A binder for the small ribosomal subunit protein uS10 of Enterococcus faecalis faces a surface of mixed chemistry. Hydrophobic side chains lie among charged groups and exposed backbone, so the binder must cover the former without leaving the polar atoms buried and unpaired.

Target sequence: MAKQKIRIRLKAYEHRILDQSADKIVETAKRTGADVSGPIPLPTERSLYTVIRATHKYKDSREQFEMRTHKRLIDIVNPTPKTVDALMKLDLPSGVNIEIKL

Starting binder sequence: SPYKDELERLFEAYFNLEQELRLLRESGAPDEAVRSTAARIRAVLRRQREVKRLLWEEVAAEQ

Predicted starting complex, target first:
């Protein structure tokens, strides 16, 4: 019998909400009887953000920020239908992005 | 999955709009500009919630 695995990658610009979200996922998966690996920190990604300020008098008025994207990896092994249903109902903060691979 | 790319775009849009909103408030921009940006954030959040639901439904169907 083949084991099923759900691989979840979370990312956020704020590590606090990222870790809170990762903990919620882990707790939910464990509560529904699945085996959980992680959350494992993945290498932080750096990105450059450009914001155009409306109050500046110059045509090309811009402000640039360097931001860090924090990432976590969670593997859920042998998820049950209850596991998927519970994770589906979990409301993660808007600042946390989720990617799921099966 | 097409939802992965859309969630990525929504994640970036949300952050950019939140930074725009912060800067508008700090600069004392007119209430109209602040409300307009806030409305765009709400729209992104609505779509983000919908796409997350569709992503999980796809996961459930593959179980």
């Amino acid at each position: 019998m083949a084991k099923q695995k759900i691989r979840i990658r979370l990312k956020a610009y704020e590590h606090r909400i990222l870790d809170q979200s990762a903990d919620k996922i882990v707790e939910t998966a464990k509560r529904t009887g699945a085996d959980v690996s992680g959350p494992i920190p993945l290498p932080t990604e750096r990105s450059l953000y450009t914001v155009i300020r409306a109050t500046h008098k110059y045509k090309d008025s811009r402000e640039q920020f360097e931001m860090r994207t924090h990432k976590r990896l969670i593997d859920i092994v042998n998820p049950t239908p209850k596991t998927v249903d519970a994770l589906m109902k979990l409301d993660l903060p808007s600042g946390v992005n989720i990617e799921i691979k099966l | 999955s097409p939802y992965k790319d859309e969630l990525e775009r929504l994640f970036e849009a949300y952050f950019n709009l939140e930074q725009e909103l912060r800067l508008l408030r700090e600069s004392g921009a007119p209430d109209e500009a602040v409300r307009s940006t806030a409305a765009r954030i709400r729209a992104v959040l609505r779509r983000q919630r919908e796409v997350k639901r569709l992503l999980w439904e796809e996961v459930a169907a593959e179980q």

The binder is a 63-residue miniprotein with two helices. Helix 1 runs across target residues Lys11, Tyr13, Tyr49 and Val51, while helix 2 lies against the target's Met88, Ser94, Ile98 and Ile100. All structures and effects on binding described here are a prediction model's estimates, not measurements. Each candidate carries one substitution and is compared with the parent sequence, the best design up to that point.

## Candidate 1: Ala60 to Arg

Replacing Ala60, late in helix 2, with Arg increases predicted affinity. Alanine only grazes the target's Val84 and Met88. Arginine rests against both and forms a salt bridge with neighbouring Asp85, while binder Gln63 also reaches Val84. A long aliphatic stem with a positive tip probably suits this hydrophobic patch and its acidic border. Arg60 is carried forward.

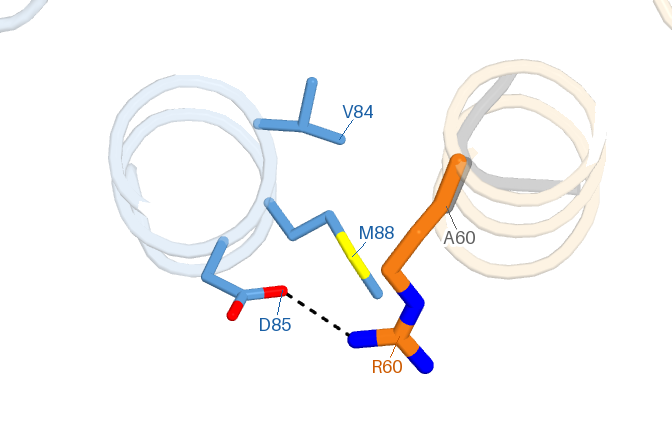
Ala60 to Arg, with the old side chain in gray, the new one in orange, and target residues Val84, Asp85 and Met88 in blue. In every panel, a dashed line is a polar contact in that particular model; only those that persist from model to model count as bonds in the text.

## Candidate 2: Phe15 to His

In helix 1, Phe15 to His is predicted to be neutral. The smaller, more polar ring keeps the same target partners, Tyr13, Tyr49 and Met67, which suggests that this spot does not demand a strongly hydrophobic group. The parent sequence retains Phe15.

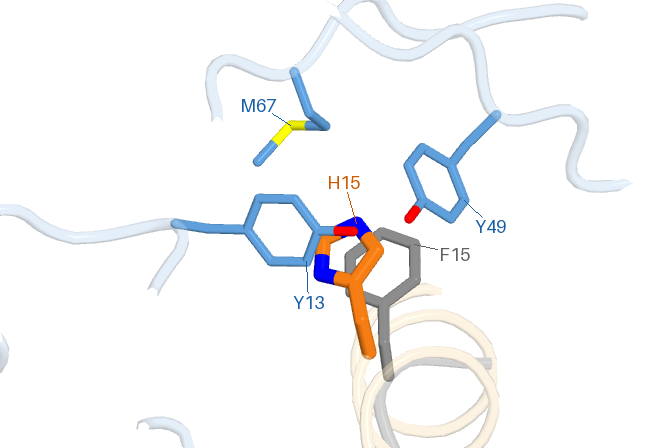
Phe15 to His, shown with target residues Tyr13, Tyr49 and Met67.

## Candidate 3: Leu7 to Ala

Shortening Leu7 to Ala in helix 1 leaves the ranking about the same. Leucine makes only glancing contact with target Asn97 and Ile98, and alanine still brushes Asn97. Some helix 2 contacts rearrange, but the leucine itself seems to offer the interface little. The substitution is not kept.

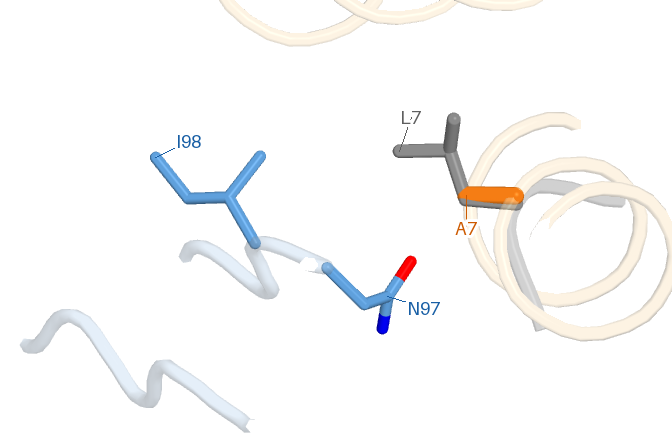
Leu7 to Ala, shown with target residues Asn97 and Ile98.

## Candidate 4: Trp56 to Phe

With Trp56 to Phe in helix 2, the modelled interface deteriorates sharply. Tryptophan spans a hydrophobic cluster formed by the target's Ile8, Leu87, Met88, Ile98 and Ile100. Phenylalanine touches most of it but falls short of Ile8. On the other helix, binder Phe11 loses contact with target Lys11, Ala12 and Gly95. The larger indole may therefore both fill the cluster and set the position of the whole binder. Trp56 stays.

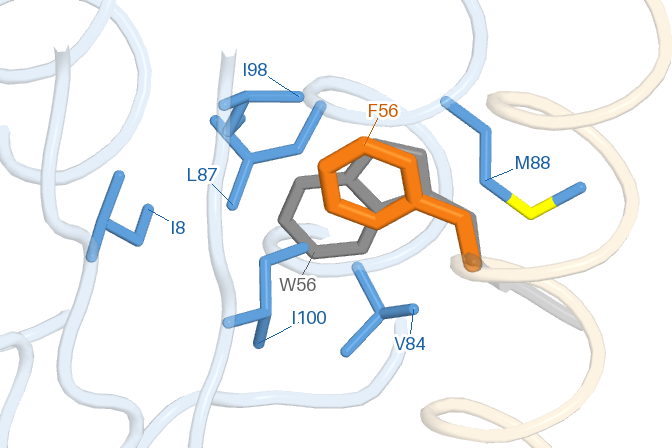
Trp56 to Phe, shown with target residues Ile8, Leu87, Met88, Ile98 and Ile100.

## Candidate 5: Leu23 to Met

Changing Leu23 to Met, late in helix 1, has no clear effect on predicted affinity. In the parent sequence, leucine only skims target Arg53, whereas the flexible methionine settles against target Val51. This modest hydrophobic contact apparently adds little, and Leu23 remains.

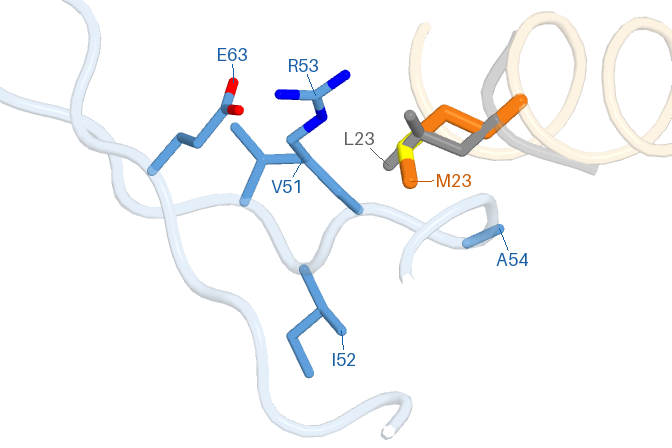
Leu23 to Met, shown with target residues including Val51 and Arg53.

## Candidate 6: Gln19 to Val

The candidate with Gln19 to Val in helix 1 ranks lower. Glutamine has no consistent partner here, and valine gains one in target Phe65. Elsewhere, binder Phe11 and Tyr14 gain contacts with target Tyr13 but lose those with target Gly95 and Ser94, respectively. That shift, or the poor helix propensity of a β-branched residue, may outweigh the new packing, although the contacts alone do not settle the cause. Gln19 is retained.

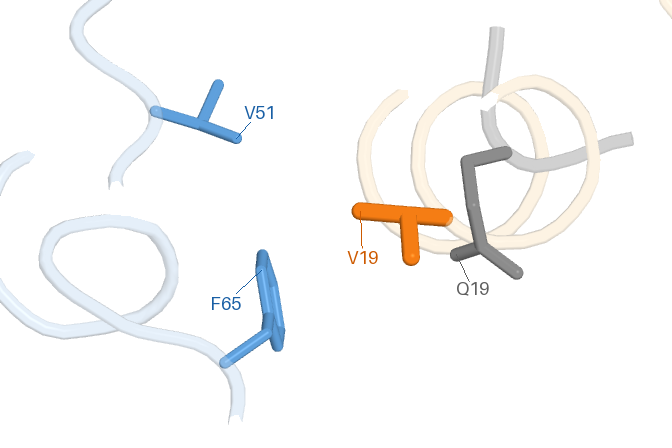
Gln19 to Val, shown with target residues Val51 and Phe65.

## Candidate 7: Asn16 to Tyr

By the model, Asn16 to Tyr in helix 1 makes the design neither more nor less likely to bind. Asparagine has no lasting contact with the target. Tyrosine reaches the target's Thr50 and Val51 and hydrogen bonds to the Thr50 backbone. The contacts do not explain why these additions bring no advantage. The parent sequence is unchanged.

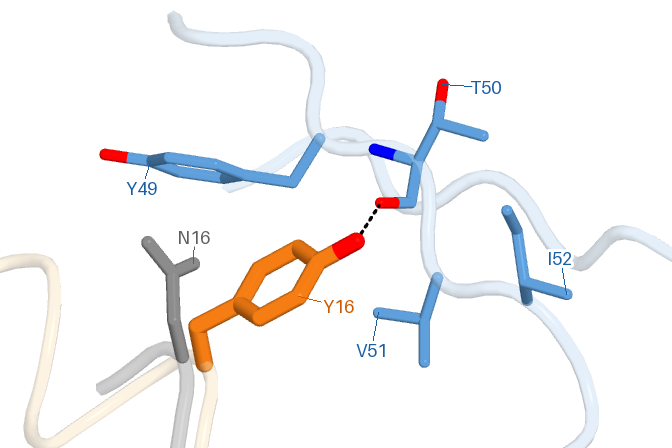
Asn16 to Tyr, shown with target residues Tyr49, Thr50, Val51 and Ile52.

## Candidate 8: Phe15 to Asn

Phe15 to Asn ranks about level with the parent sequence. The small amide still touches target Tyr13 but gives up Tyr49 and Met67, while binder Gln48 gains a hydrogen bond to target Ser94. Together with the histidine result, this suggests that position 15 needs no ring, however well packed phenylalanine looks. The substitution is not adopted.

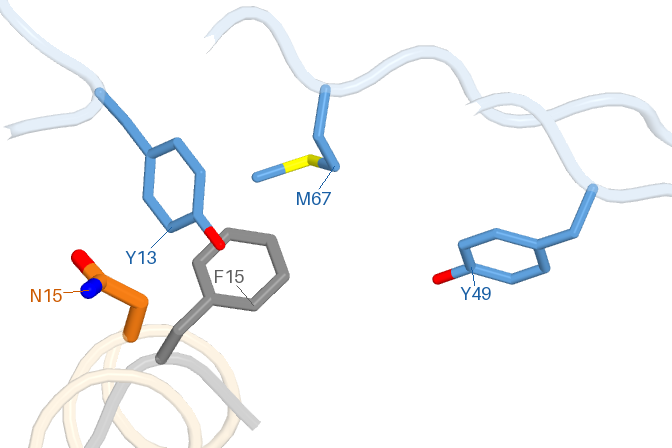
Phe15 to Asn, shown with target residues Tyr13, Tyr49 and Met67.

## Candidate 9: Arg60 to Lys

Predicted affinity holds steady when Arg60 is changed to Lys. Lysine reproduces both the packing against target Val84 and Met88 and the salt bridge to Asp85. The useful feature thus appears to be a positive charge on a long stem, which either residue supplies. Arg60 stays in place.

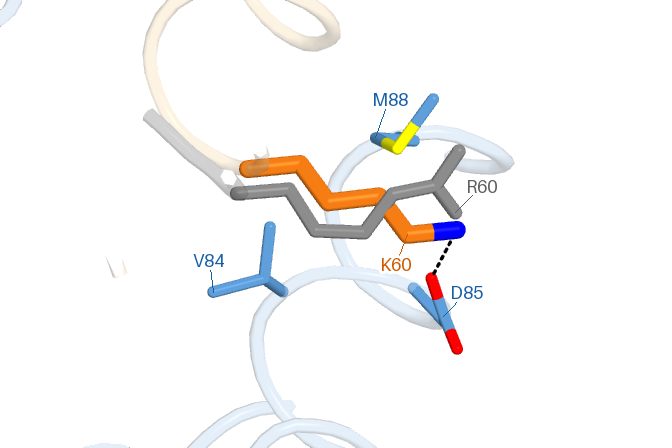
Arg60 to Lys, shown with target residues Val84, Asp85 and Met88.

## Candidate 10: Lys4 to Asn

Near the start of helix 1, Lys4 to Asn improves the modelled interface greatly. Lysine lies against target Glu99 without forming a steady salt bridge. Asparagine keeps that contact and adds a hydrogen bond to the backbone of target Ile100. A short amide can plausibly pair with a strand's backbone at little cost in flexibility. Other changes, including new packing of binder Phe11 against target Val96, may contribute. Asn4 joins the parent sequence.

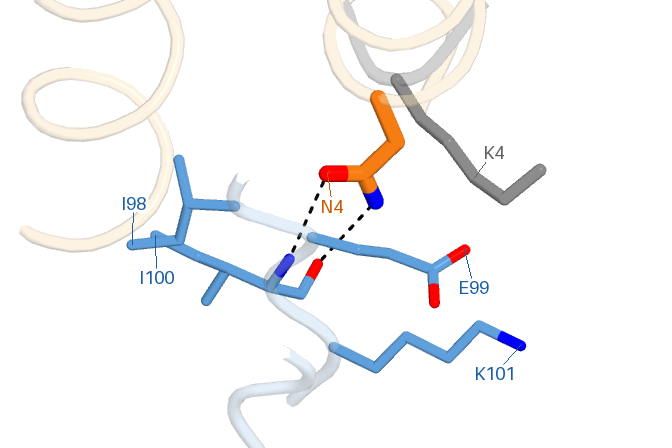
Lys4 to Asn, shown with target residues Ile98, Glu99, Ile100 and Lys101.

## Candidate 11: Leu23 to Trp

Enlarging Leu23 to Trp is predicted to make little difference. Leucine, which now rests on target Val51, gives way to an indole lying against target Arg53. As with methionine, the position appears to accept a different hydrophobic shape without profiting from it. Leu23 is kept.

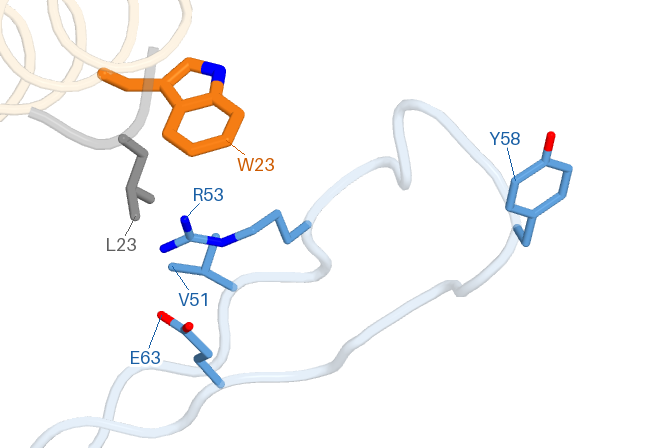
Leu23 to Trp, shown with target residues Val51, Arg53, Tyr58 and Glu63.

## Candidate 12: Gln48 to Tyr

Gln48 to Tyr, in helix 2, is predicted to be slightly beneficial. Glutamine touches and hydrogen bonds to target Ser94. Tyrosine instead bonds to the target's Asn97 and the backbone of Ile98, while binder Tyr14 takes over the bond to Ser94. The small gain may come from engaging the strand while leaving the serine paired. Tyr48 is carried forward.

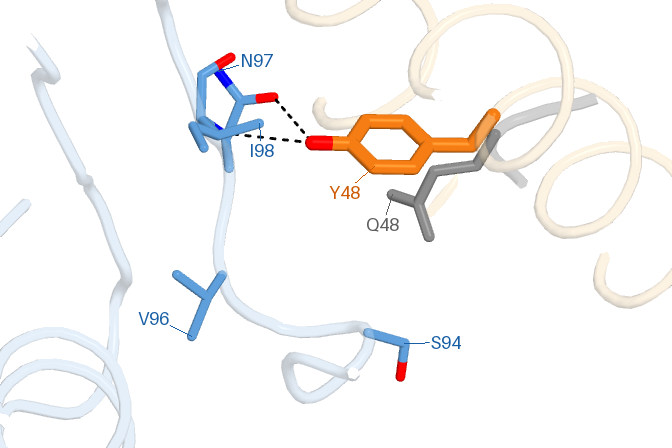
Gln48 to Tyr, shown with target residues Ser94, Val96, Asn97 and Ile98.

## Candidate 13: Leu45 to Gln

The ranking hardly moves with Leu45 to Gln in helix 2. Leucine's packing against target Ser94 is replaced by a hydrogen bond, but binder Tyr14 loses its own bond to that serine. The exchange of partners probably yields no net gain, and Leu45 remains.

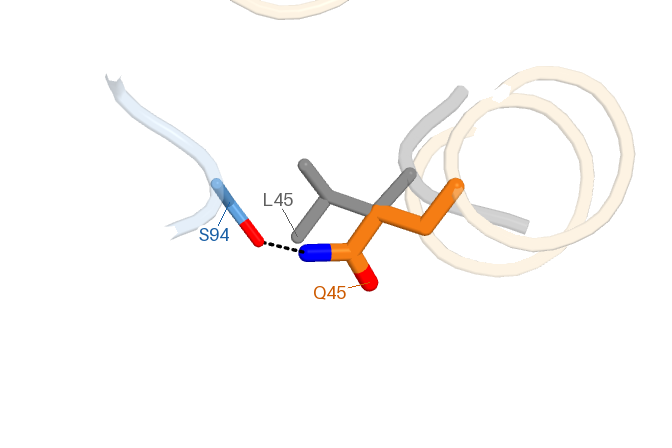
Leu45 to Gln, shown with target residue Ser94.

## Candidate 14: Glu8 to Asp

Trimming Glu8 to Asp in helix 1 leaves predicted affinity essentially unchanged. Glutamate forms a salt bridge with target Lys11, whereas the shorter aspartate hydrogen bonds to target Asn97. The salt bridge therefore seems replaceable by another polar contact. The parent sequence keeps Glu8.

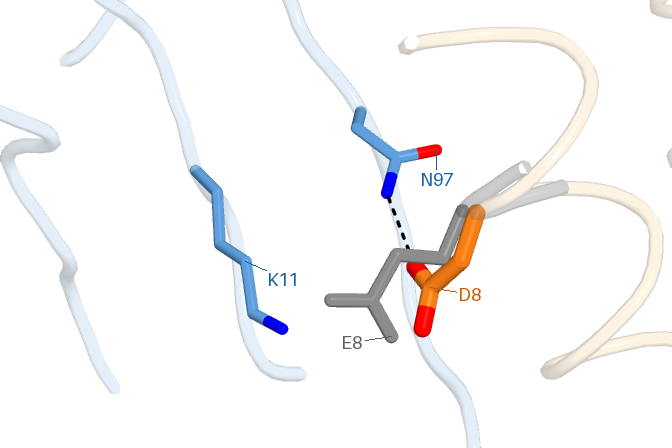
Glu8 to Asp, shown with target residues Lys11 and Asn97.

## Candidate 15: Ser27 to Tyr

At the end of helix 1, Ser27 to Tyr is neutral in the model. Serine scarcely reaches target Arg53 and Tyr58, while tyrosine lies against Arg53 and hydrogen bonds to it. Binder Phe15 and Gln19, however, lose contact with target Phe65, which may offset the gain. Ser27 is retained.

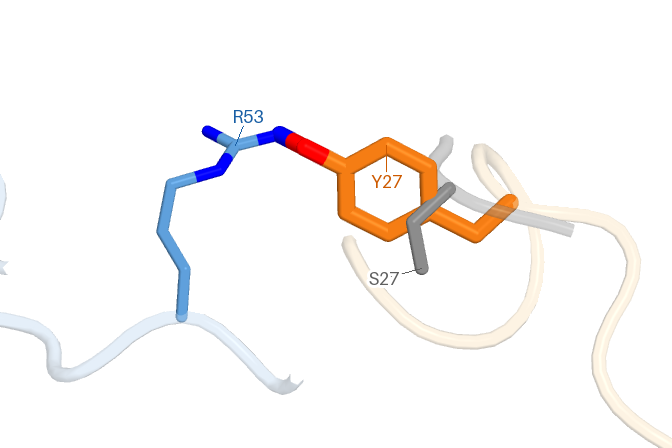
Ser27 to Tyr, shown with target residue Arg53.

## Candidate 16: Ala29 to Tyr

Ala29 to Tyr, in the loop between the helices, ranks alongside the parent sequence. Alanine just brushes target Tyr58, whereas tyrosine sits against target Ala54 and bonds to its backbone. Packing against target Phe65 is again lost, as is the salt bridge from binder Arg22 to target Glu63, so gains and losses may cancel. The substitution is set aside.

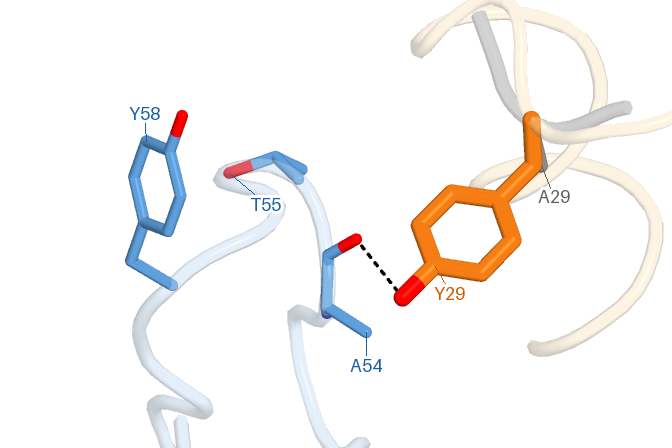
Ala29 to Tyr, shown with target residues Ala54, Thr55 and Tyr58.

## The resulting design

Candidate 12 is the best overall. It combines Ala60 to Arg, Lys4 to Asn and Gln48 to Tyr, ranks far higher than the starting design, and has a confidently predicted interface.

Final binder sequence: SPYNDELERLFEAYFNLEQELRLLRESGAPDEAVRSTAARIRAVLRRYREVKRLLWEEVRAEQ

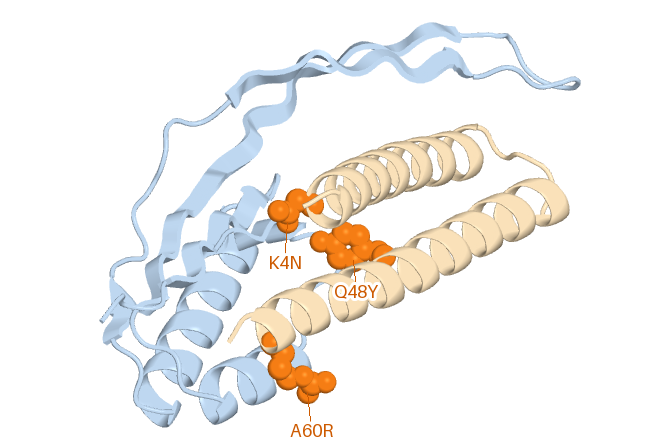
The final complex, with the target in pale blue, the binder in pale orange, and the substituted side chains Asn4, Tyr48 and Arg60 as orange spheres.

The predictions favor a large hydrophobic anchor supported by well-placed polar groups. At binder position 56 they prefer tryptophan, set against the target's Leu87, Met88 and Ile100. The binder's Phe11, Leu55 and Val59 supply further packing, although none was varied. Along the target strand from Asn97 to Ile100, the model favors side chains that hydrogen bond to backbone: strongly so for asparagine at position 4, and slightly for tyrosine at 48. At position 60, either arginine or lysine can cover target Val84 and Met88 while pairing with Asp85.

The same predictions argue against shrinking the binder's Trp56, even to another aromatic residue, and against valine at position 19. Binder positions 7, 8, 15, 23 and 45 tolerate the alternatives tried, and tyrosines at 16, 27 and 29 add contacts without raising predicted affinity. The model thus rewards extra contact selectively, favoring it on the target strand and helix that flank the tryptophan anchor.